Target, an SsgA family sporulation and cell division regulator from Streptomyces: MSPLLEFPLQARLVTPPATRRIPALLCYDRHDPLAVRAVFPAPPELEAPDTVWIFGRELLEVGLHAPAGIGDVHVRPCGPDRTAVELHAPEGMALIEFGTLELRRFLWRSYALVPQGQEHHNLGLDQDLTELLRRPLQG

Starting design, a 67-residue minibinder: SMTLEEELYEKLKEDLPKSVAKYIVMIAMEESEEEALIKVTKYLYEQGFGRNVSMARKLVKEYFKKR

Co-folded model of the target and the binder:
Amino acid sequence: MSPLLEFPLQARLVTPPATRRIPALLCYDRHDPLAVRAVFPAPPELEAPDTVWIFGRELLEVGLHAPAGIGDVHVRPCGPDRTAVELHAPEGMALIEFGTLELRRFLWRSYALVPQGQEHHNLGLDQDLTELLRRPLQG
Amino acid sequence: SMTLEEELYEKLKEDLPKSVAKYIVMIAMEESEEEALIKVTKYLYEQGFGRNVSMARKLVKEYFKKR
Repeated sequence: MSPLLEFPLQARLVTPPATRRIPALLCYDRHDPLAVRAVFPAPPELEAPDTVWIFGRELLEVGLHAPAGIGDVHVRPCGPDRTAVELHAPEGMALIEFGTLELRRFLWRSYALVPQGQEHHNLGLDQDLTELLRRPLQG
Repeated sequence: SMTLEEELYEKLKEDLPKSVAKYIVMIAMEESEEEALIKVTKYLYEQGFGRNVSMARKLVKEYFKKR
């Protein structure tokens, strides 16, 4: 079983006065079981690196049903079939909208790798192994 | 310069809101190192501070080494 889930989908970037469809990639790695990553590819003509945001899987789950988060990432429902993700940086806030069903599908697939509520089991083992692997003797 | 708890707080609040930094210090004071790291990691991810998890864990580990 692969430790990494990659889930491509389309999102909407809300930049008033415009709204644009943009590609996105949602990632889940069982070696970091509390987190998800949202990857937004840079346009090819700009030759810039992709934008990556890390946030809680549980934050995403809760945010499908009610506003959640007080930090850099906020998640909230924004219509019967849409979910908003706010990405806060010093230079401003980006508002991204996803289809709620697509987010549910991503979460379901992530739960096949690490069940909801069992992240602590995997985190404890991974933390011990990660600490050992950081020692110089292992390179 | 005064207590280890104050030192941890001052470092955390450089990148986190004061209330969050105080909460992390409280966890570190009340729990074992293992439980504190688990609770801090979970809390920061759940609240949308995923970028700060690695730094916060490092600072909490340093606190326990000195304590």

The site on the target combines a largely nonpolar patch (L34, A35, I54, F55, G56) with a loop running from G69 through D72 into a strand at V73. The target's D32 and its helical residues E58, L59, E119 and H120 complete the surface. All structures and binding outcomes here are computed predictions, and none comes from an assay. Each design makes one swap in the running best, which at first is the starting binder.

Problem: Give a verdict on M26->R, in the binder's helix 2: tighter, looser, or the same binding?

Solution: Much tighter, by prediction, and this design becomes the running best. Neither methionine nor arginine keeps a steady contact with the target, so the contacts do not explain the gain.

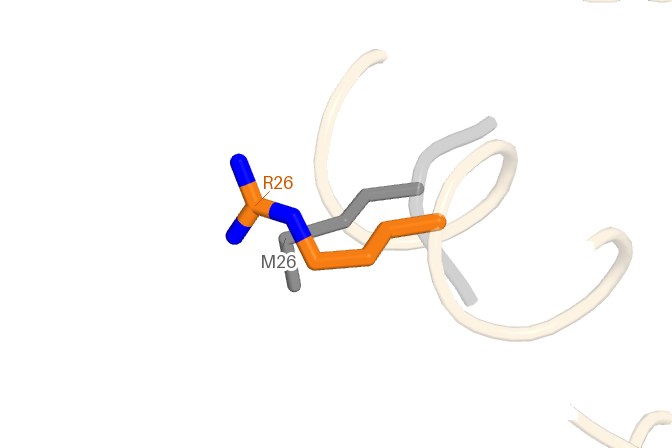
M26->R is shown with the old side chain gray and the new one orange; target residues, blue in close-ups, are too distant to appear here. The close-ups each come from a single predicted structure, whose polar contacts are dashed; the description keeps to bonds found in a majority of the models.

Problem: The F49->G variant, altered in the binder's loop between helices 3 and 4, binds about as well as the running best. True or false?

Solution: False; it is predicted to bind far worse and is dropped. F49 rests against the target's I70 and G71, whereas the glycine variant has no reliable pose. Losing the ring probably removes packing that holds the two loops together.

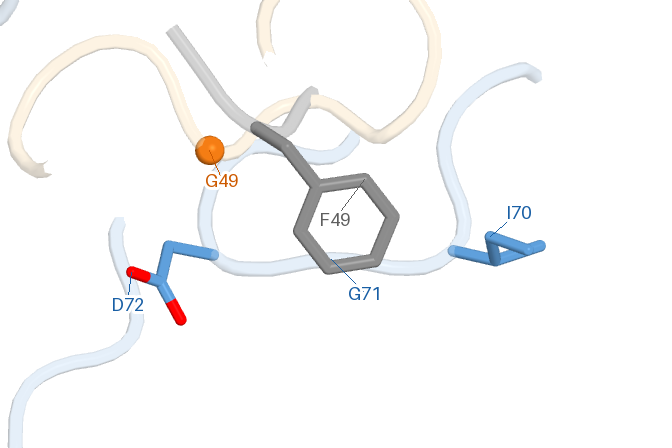
F49->G is shown beside target residues I70, G71 and D72.

Problem: Could E34->R, in the binder's helix 3, weaken the interaction with the target?

Solution: Yes, the predicted weakening is large, so E34 stays. The glutamate only grazes the target's G124, yet with arginine the binder cannot be placed with confidence. The swap reverses a charge, but so faint a contact does not explain the loss.

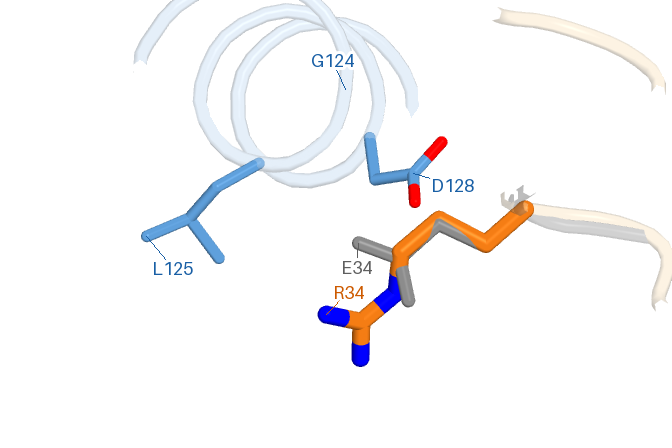
E34->R is laid onto the earlier pose, near target residues G124, L125 and D128.

Problem: In which direction does N52->L, in the binder's helix 4, push binding?

Solution: Nowhere; predicted binding stays about level, and N52 is retained. Asparagine brushes the target's D72, while leucine finds no lasting partner and the pose shifts. That light contact seems to matter little.

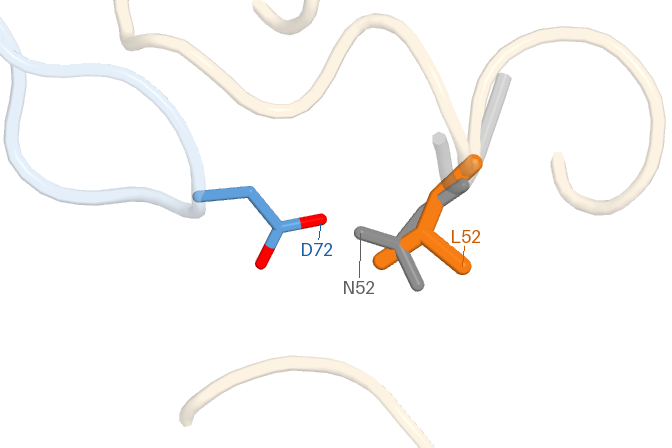
N52->L is shown beside the target's D72.

Problem: Is binding tighter, looser, or the same with G48->P in the binder's loop?

Solution: Far looser, as modelled, so G48 stays. Its backbone hydrogen-bonds to the backbone of the target's D72 and V73, and the proline variant finds no convincing pose. Proline lacks an amide hydrogen and restricts backbone angles, either of which could spoil this pairing.

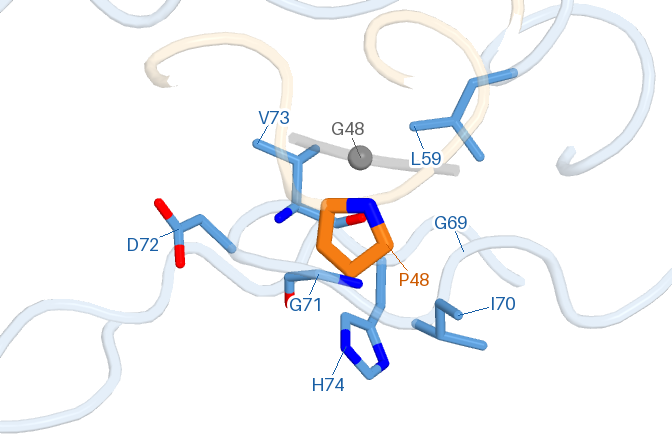
G48->P is laid onto the earlier pose, among target residues L59 and G69 through H74.

Problem: The I38->F variant, altered in the binder's helix 3, and the running best bind about equally. True or false?

Solution: False; the variant is predicted to bind better and becomes the running best. Isoleucine hardly reaches the target's H120, but phenylalanine lies against its L34, H120 and L123. The binder's E35 also gains a hydrogen bond to H120. The larger ring plausibly fills space that isoleucine leaves open.

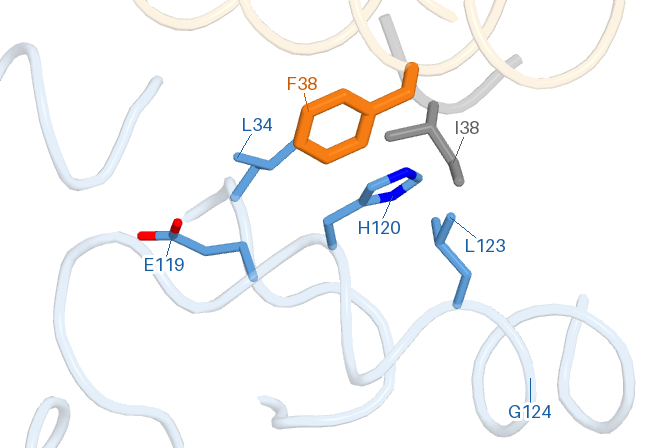
I38->F is shown with target residues L34, E119, H120, L123 and G124.

Problem: Could G48->T, in the binder's loop, weaken the interaction?

Solution: Yes, a severe loss is predicted, and the swap is discarded. Glycine's backbone bonds to the target's D72 and V73 give way to an uncertain pose. Threonine has the amide hydrogen that proline lacks, so their shared failure suggests a need for glycine's small size or flexibility.

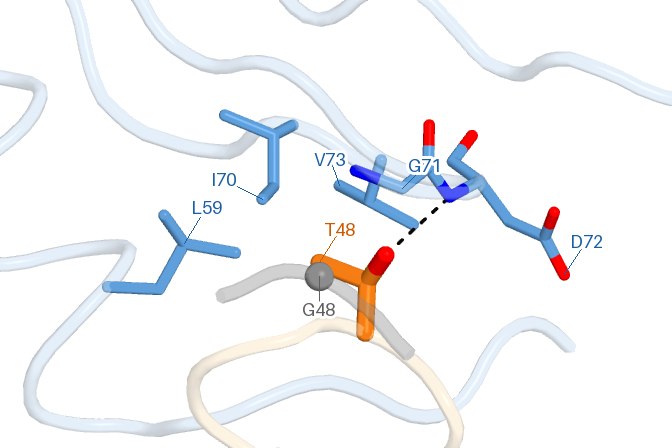
G48->T is shown with target residues L59 and I70 through V73.

Problem: Which way does K42->L, in the binder's helix 3, push binding?

Solution: Steeply downward in the prediction, so K42 stays. Both side chains lean on the target's L34, which leaves the drop unexplained by contacts. A nonpolar neighbor evidently does not guarantee that a more hydrophobic residue will help.

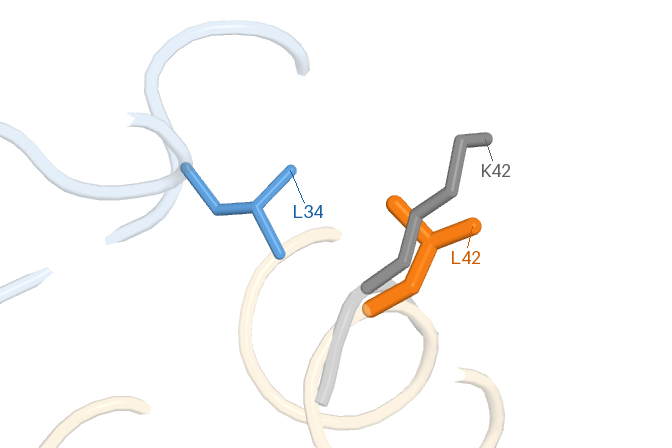
K42->L is shown beside the target's L34.

Problem: Give a verdict on G50->F, at the start of the binder's helix 4: tighter, looser, or the same?

Solution: Looser, as computed, and the running best stands. Glycine just skims the target's I54. Phenylalanine meets the target's W53, I54 and D72 and makes a backbone hydrogen bond to D72, while the binder's R51 gains packing and a backbone hydrogen bond there too. These added contacts may come at the cost of strain where the loop enters the helix.

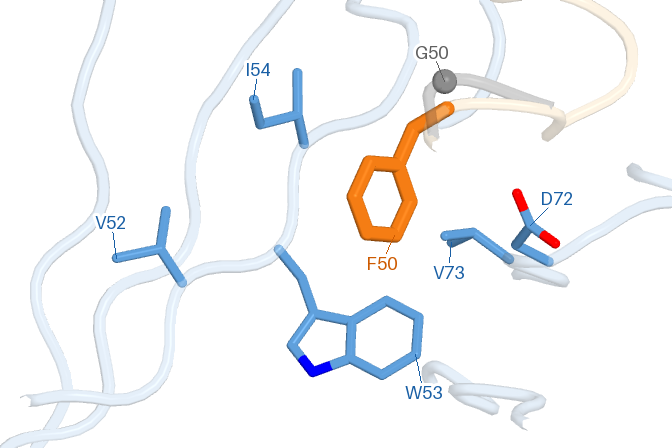
G50->F is shown with target residues V52, W53, I54, D72 and V73.

Problem: With G50->R at that same position, the variant and the running best bind about equally. True or false?

Solution: False; predicted binding is far worse, so G50 remains. Where glycine only brushes the target's I54, arginine presses against I54, D72 and V73, and the binder's Y45 loses its backbone hydrogen bond to the target's G56. Since both large replacements do harm, bulk here probably disturbs how the binder sits.

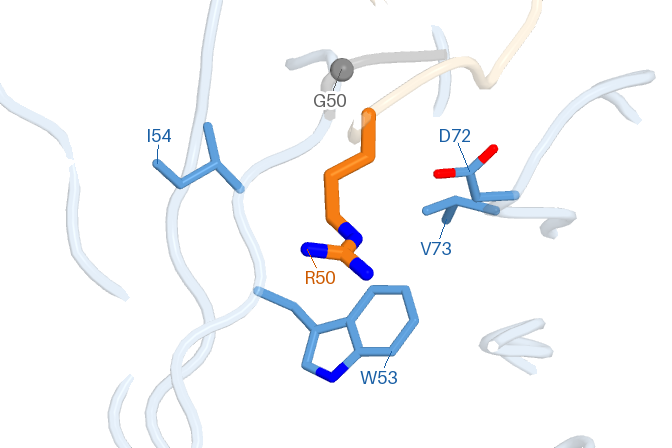
G50->R is shown with target residues W53, I54, D72 and V73.

Problem: Could F38->T, in the binder's helix 3, weaken the interaction?

Solution: Yes, it is expected to, and F38 is kept. The ring's contacts with the target's L34, H120 and L123 vanish, as does the hydrogen bond from the binder's E35 to H120. Threonine holds no steady contact and, like isoleucine, appears too short for this surface.

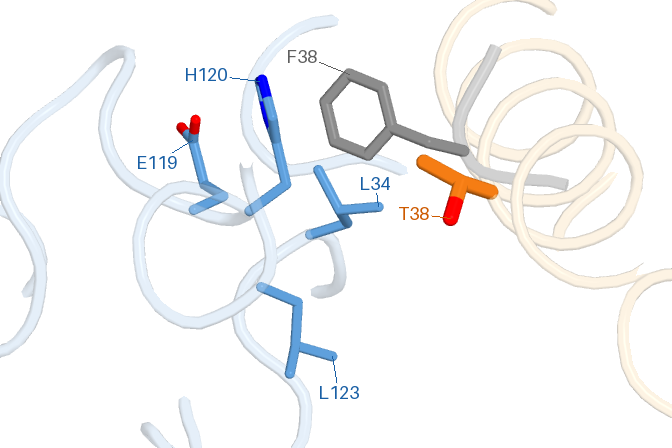
F38->T is shown with target residues L34, E119, H120 and L123.

Problem: In which direction does Y45->E, in the binder's helix 3, push binding?

Solution: Sharply downward, by prediction, so Y45 stays. Tyrosine covers the target's L34, A35, I54, F55 and G56 and pairs with the G56 backbone. With glutamate, no dependable pose emerges. A smaller, charged side chain is probably a poor match for this mostly nonpolar patch.

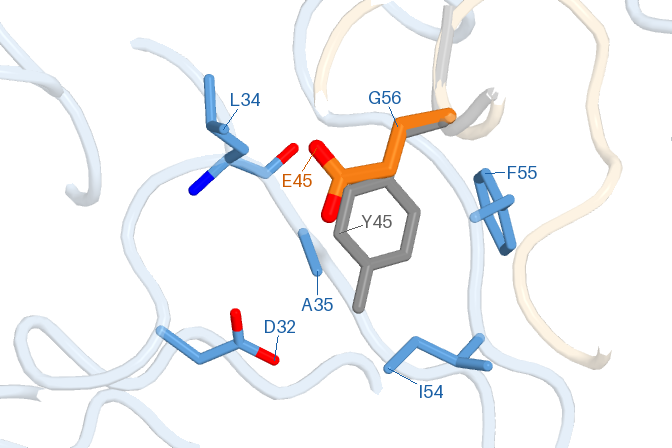
Y45->E is laid onto the earlier pose, by target residues D32, L34, A35 and I54 through G56.

Problem: What is the verdict on E46->D, near the end of the binder's helix 3: tighter, looser, or the same?

Solution: Tighter, as modelled, making this the running best. Both acids sit against the target's E58, and the binder's F38 now also reaches the target's E119. The shorter side chain may let the helix settle a little differently, though the contact at position 46 itself offers no clear reason.

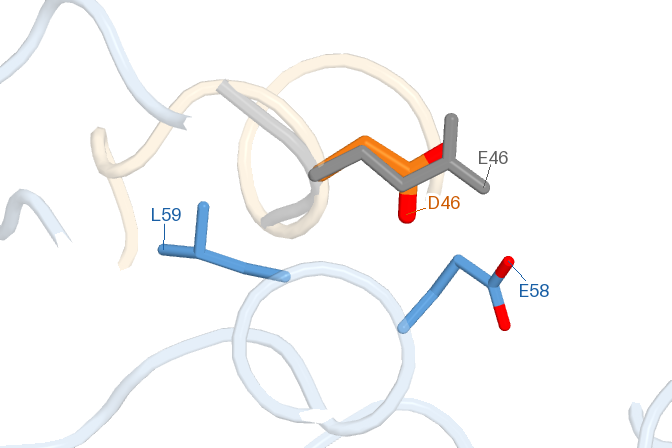
E46->D is shown beside target residues E58 and L59.

Problem: The F49->I variant, altered in the binder's loop, binds about as well as the running best. True or false?

Solution: False; it is computed to bind far worse and is set aside. Phenylalanine contacts the target's I70 and G71, but isoleucine reaches only I70. The binder's G50 gains a backbone hydrogen bond to the target's D72, while its R51 loses a salt bridge to D72 and its Y45 loses the backbone bond to the target's G56. Taken with the glycine variant, this suggests that the ring's size and shape matter beyond hydrophobicity alone.

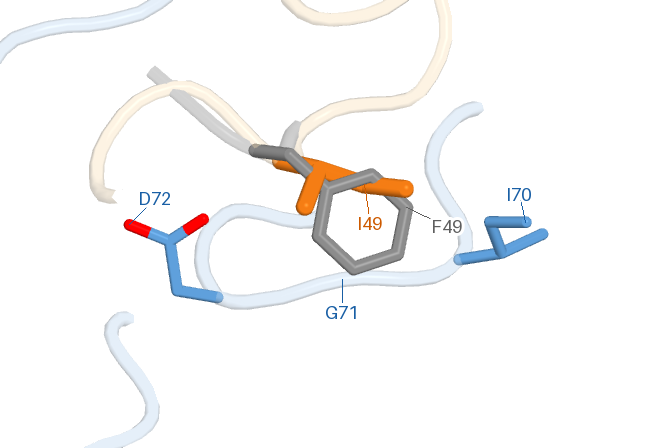
F49->I is shown beside target residues I70, G71 and D72.

Problem: Could D46->R, in the binder's helix 3, weaken the interaction?

Solution: Unlikely; predicted binding stays similar, and D46 is carried forward. Arginine keeps aspartate's contact with the target's E58 and adds one with V62. A positive charge beside E58 brings no clear benefit, so simple charge pairing does not seem to govern this position.

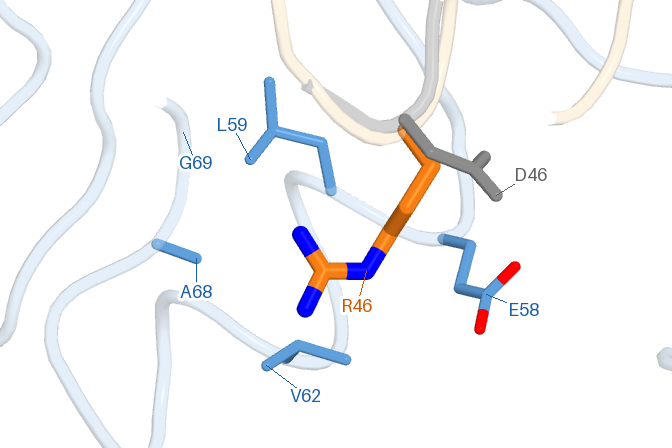
D46->R is shown with target residues E58, L59, V62, A68 and G69.

Problem: Which way does Y45->V, in the binder's helix 3, push binding?

Solution: Far downward, as computed, and the swap is dropped. Valine preserves the backbone bond to the target's G56 and still touches L34 and G56, but gives up A35, I54 and F55. The backbone bond apparently cannot make up for losing the ring's broad coverage.

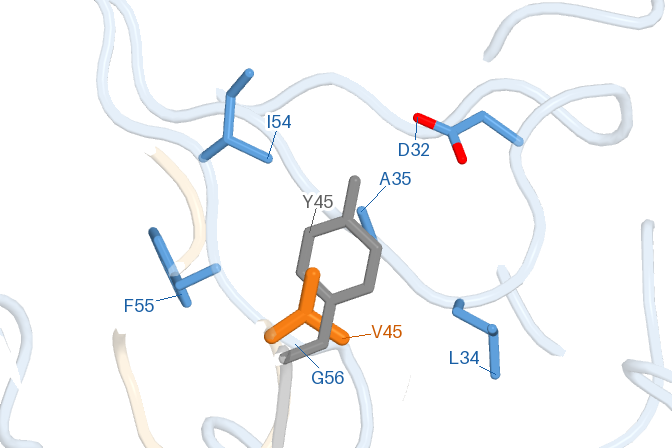
Y45->V is shown with target residues D32, L34, A35 and I54 through G56.

Problem: Give a verdict on E35->H, in the binder's helix 3: tighter, looser, or the same?

Solution: About the same, by prediction, so E35 stays. Histidine makes no lasting contact in place of glutamate's hydrogen bond to the target's H120, and the binder's F38 loses touch with the target's E119. Both interactions look dispensable.

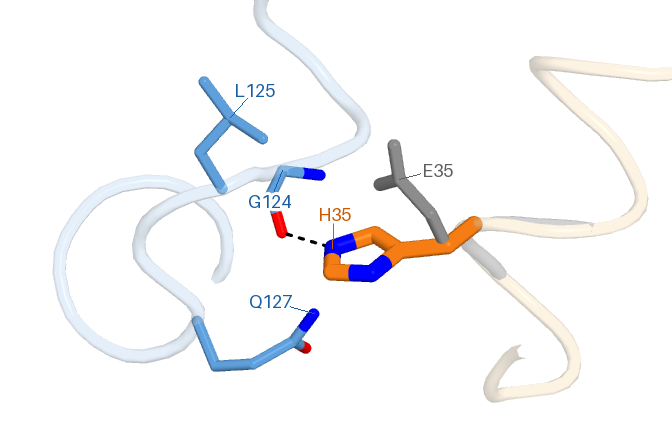
E35->H is shown with the old binder laid onto the new pose, near target residues G124, L125 and Q127.

Problem: With E35->D at that same position, the variant and the running best bind about equally. True or false?

Solution: True, as modelled, and the running best is unchanged. Aspartate keeps the charge but is shorter, and the hydrogen bond to the target's H120 again disappears, along with the contact between the binder's F38 and the target's E119. This suggests that F38 owes its value mainly to its other packing.

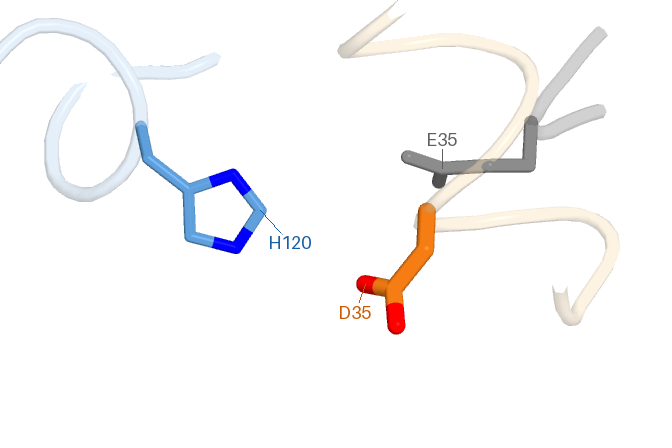
E35->D is shown beside the target's H120.

Problem: Could Y45->E weaken the interaction now that the binder carries D46 next to it in helix 3?

Solution: Yes, the predicted loss is again large, and Y45 is kept. Tyrosine spans the target's nonpolar patch and bonds to the G56 backbone, while the glutamate variant has no trustworthy placement. The need for the ring seems to hold with either acid at position 46.

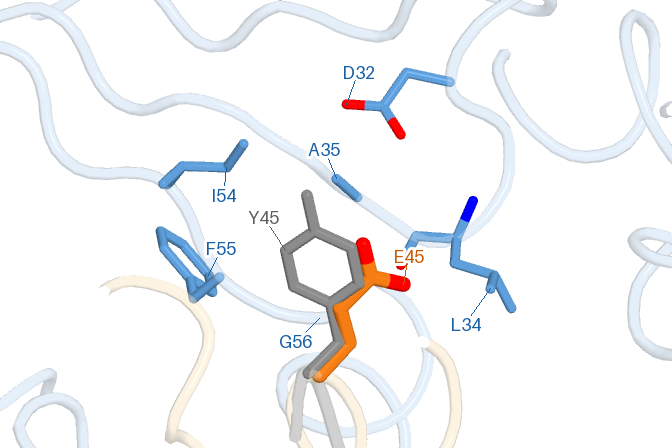
Y45->E is overlaid on the earlier pose, with target residues D32, L34, A35 and I54 through G56.

The best design overall carries M26->R, I38->F and E46->D. It is predicted to bind far better than the start, and its interface is modelled with confidence.

Final sequence: SMTLEEELYEKLKEDLPKSVAKYIVRIAMEESEEEALFKVTKYLYDQGFGRNVSMARKLVKEYFKKR

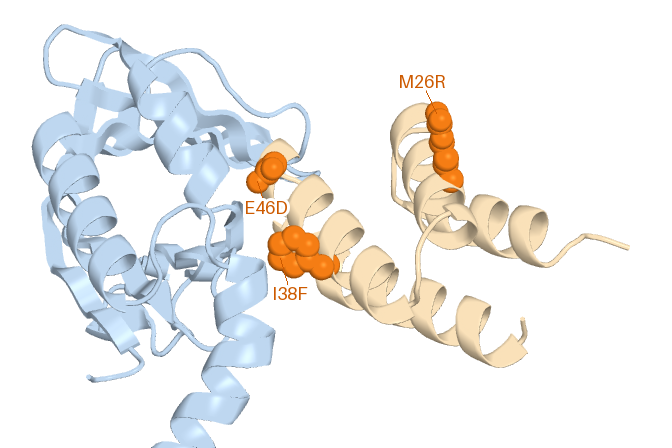
The whole final complex is shown with the target pale blue, the binder pale orange, and the side chains that differ from the start as orange spheres.

Against this target, the predictions favor a binder that presents three aromatic side chains from helix 3 and the following loop. Y45 covers the target's L34, A35 and I54 through G56; F49 rests on its I70 and G71; and F38 reaches from its L34 to H120. Smaller replacements fare worse at all three. Backbone hydrogen bonds accompany this packing, joining the binder's Y45, Q47 and G48 to the target's G56 and I70 through V73. The binder's T41 and K42 also lean on the target's L34, and its R51 forms a salt bridge with the target's D72.

The predictions further favor glycine at binder positions 48 and 50, aspartate or arginine over glutamate at 46, and arginine at 26 despite its lack of steady contact. Positions 35 and 52 tolerate the swaps tried. The changes to avoid are removing any of the three rings, giving position 48 a side chain, adding bulk at 50 even when it brings more contacts, and the swaps E34->R and K42->L, whose predicted cost the contacts leave unexplained.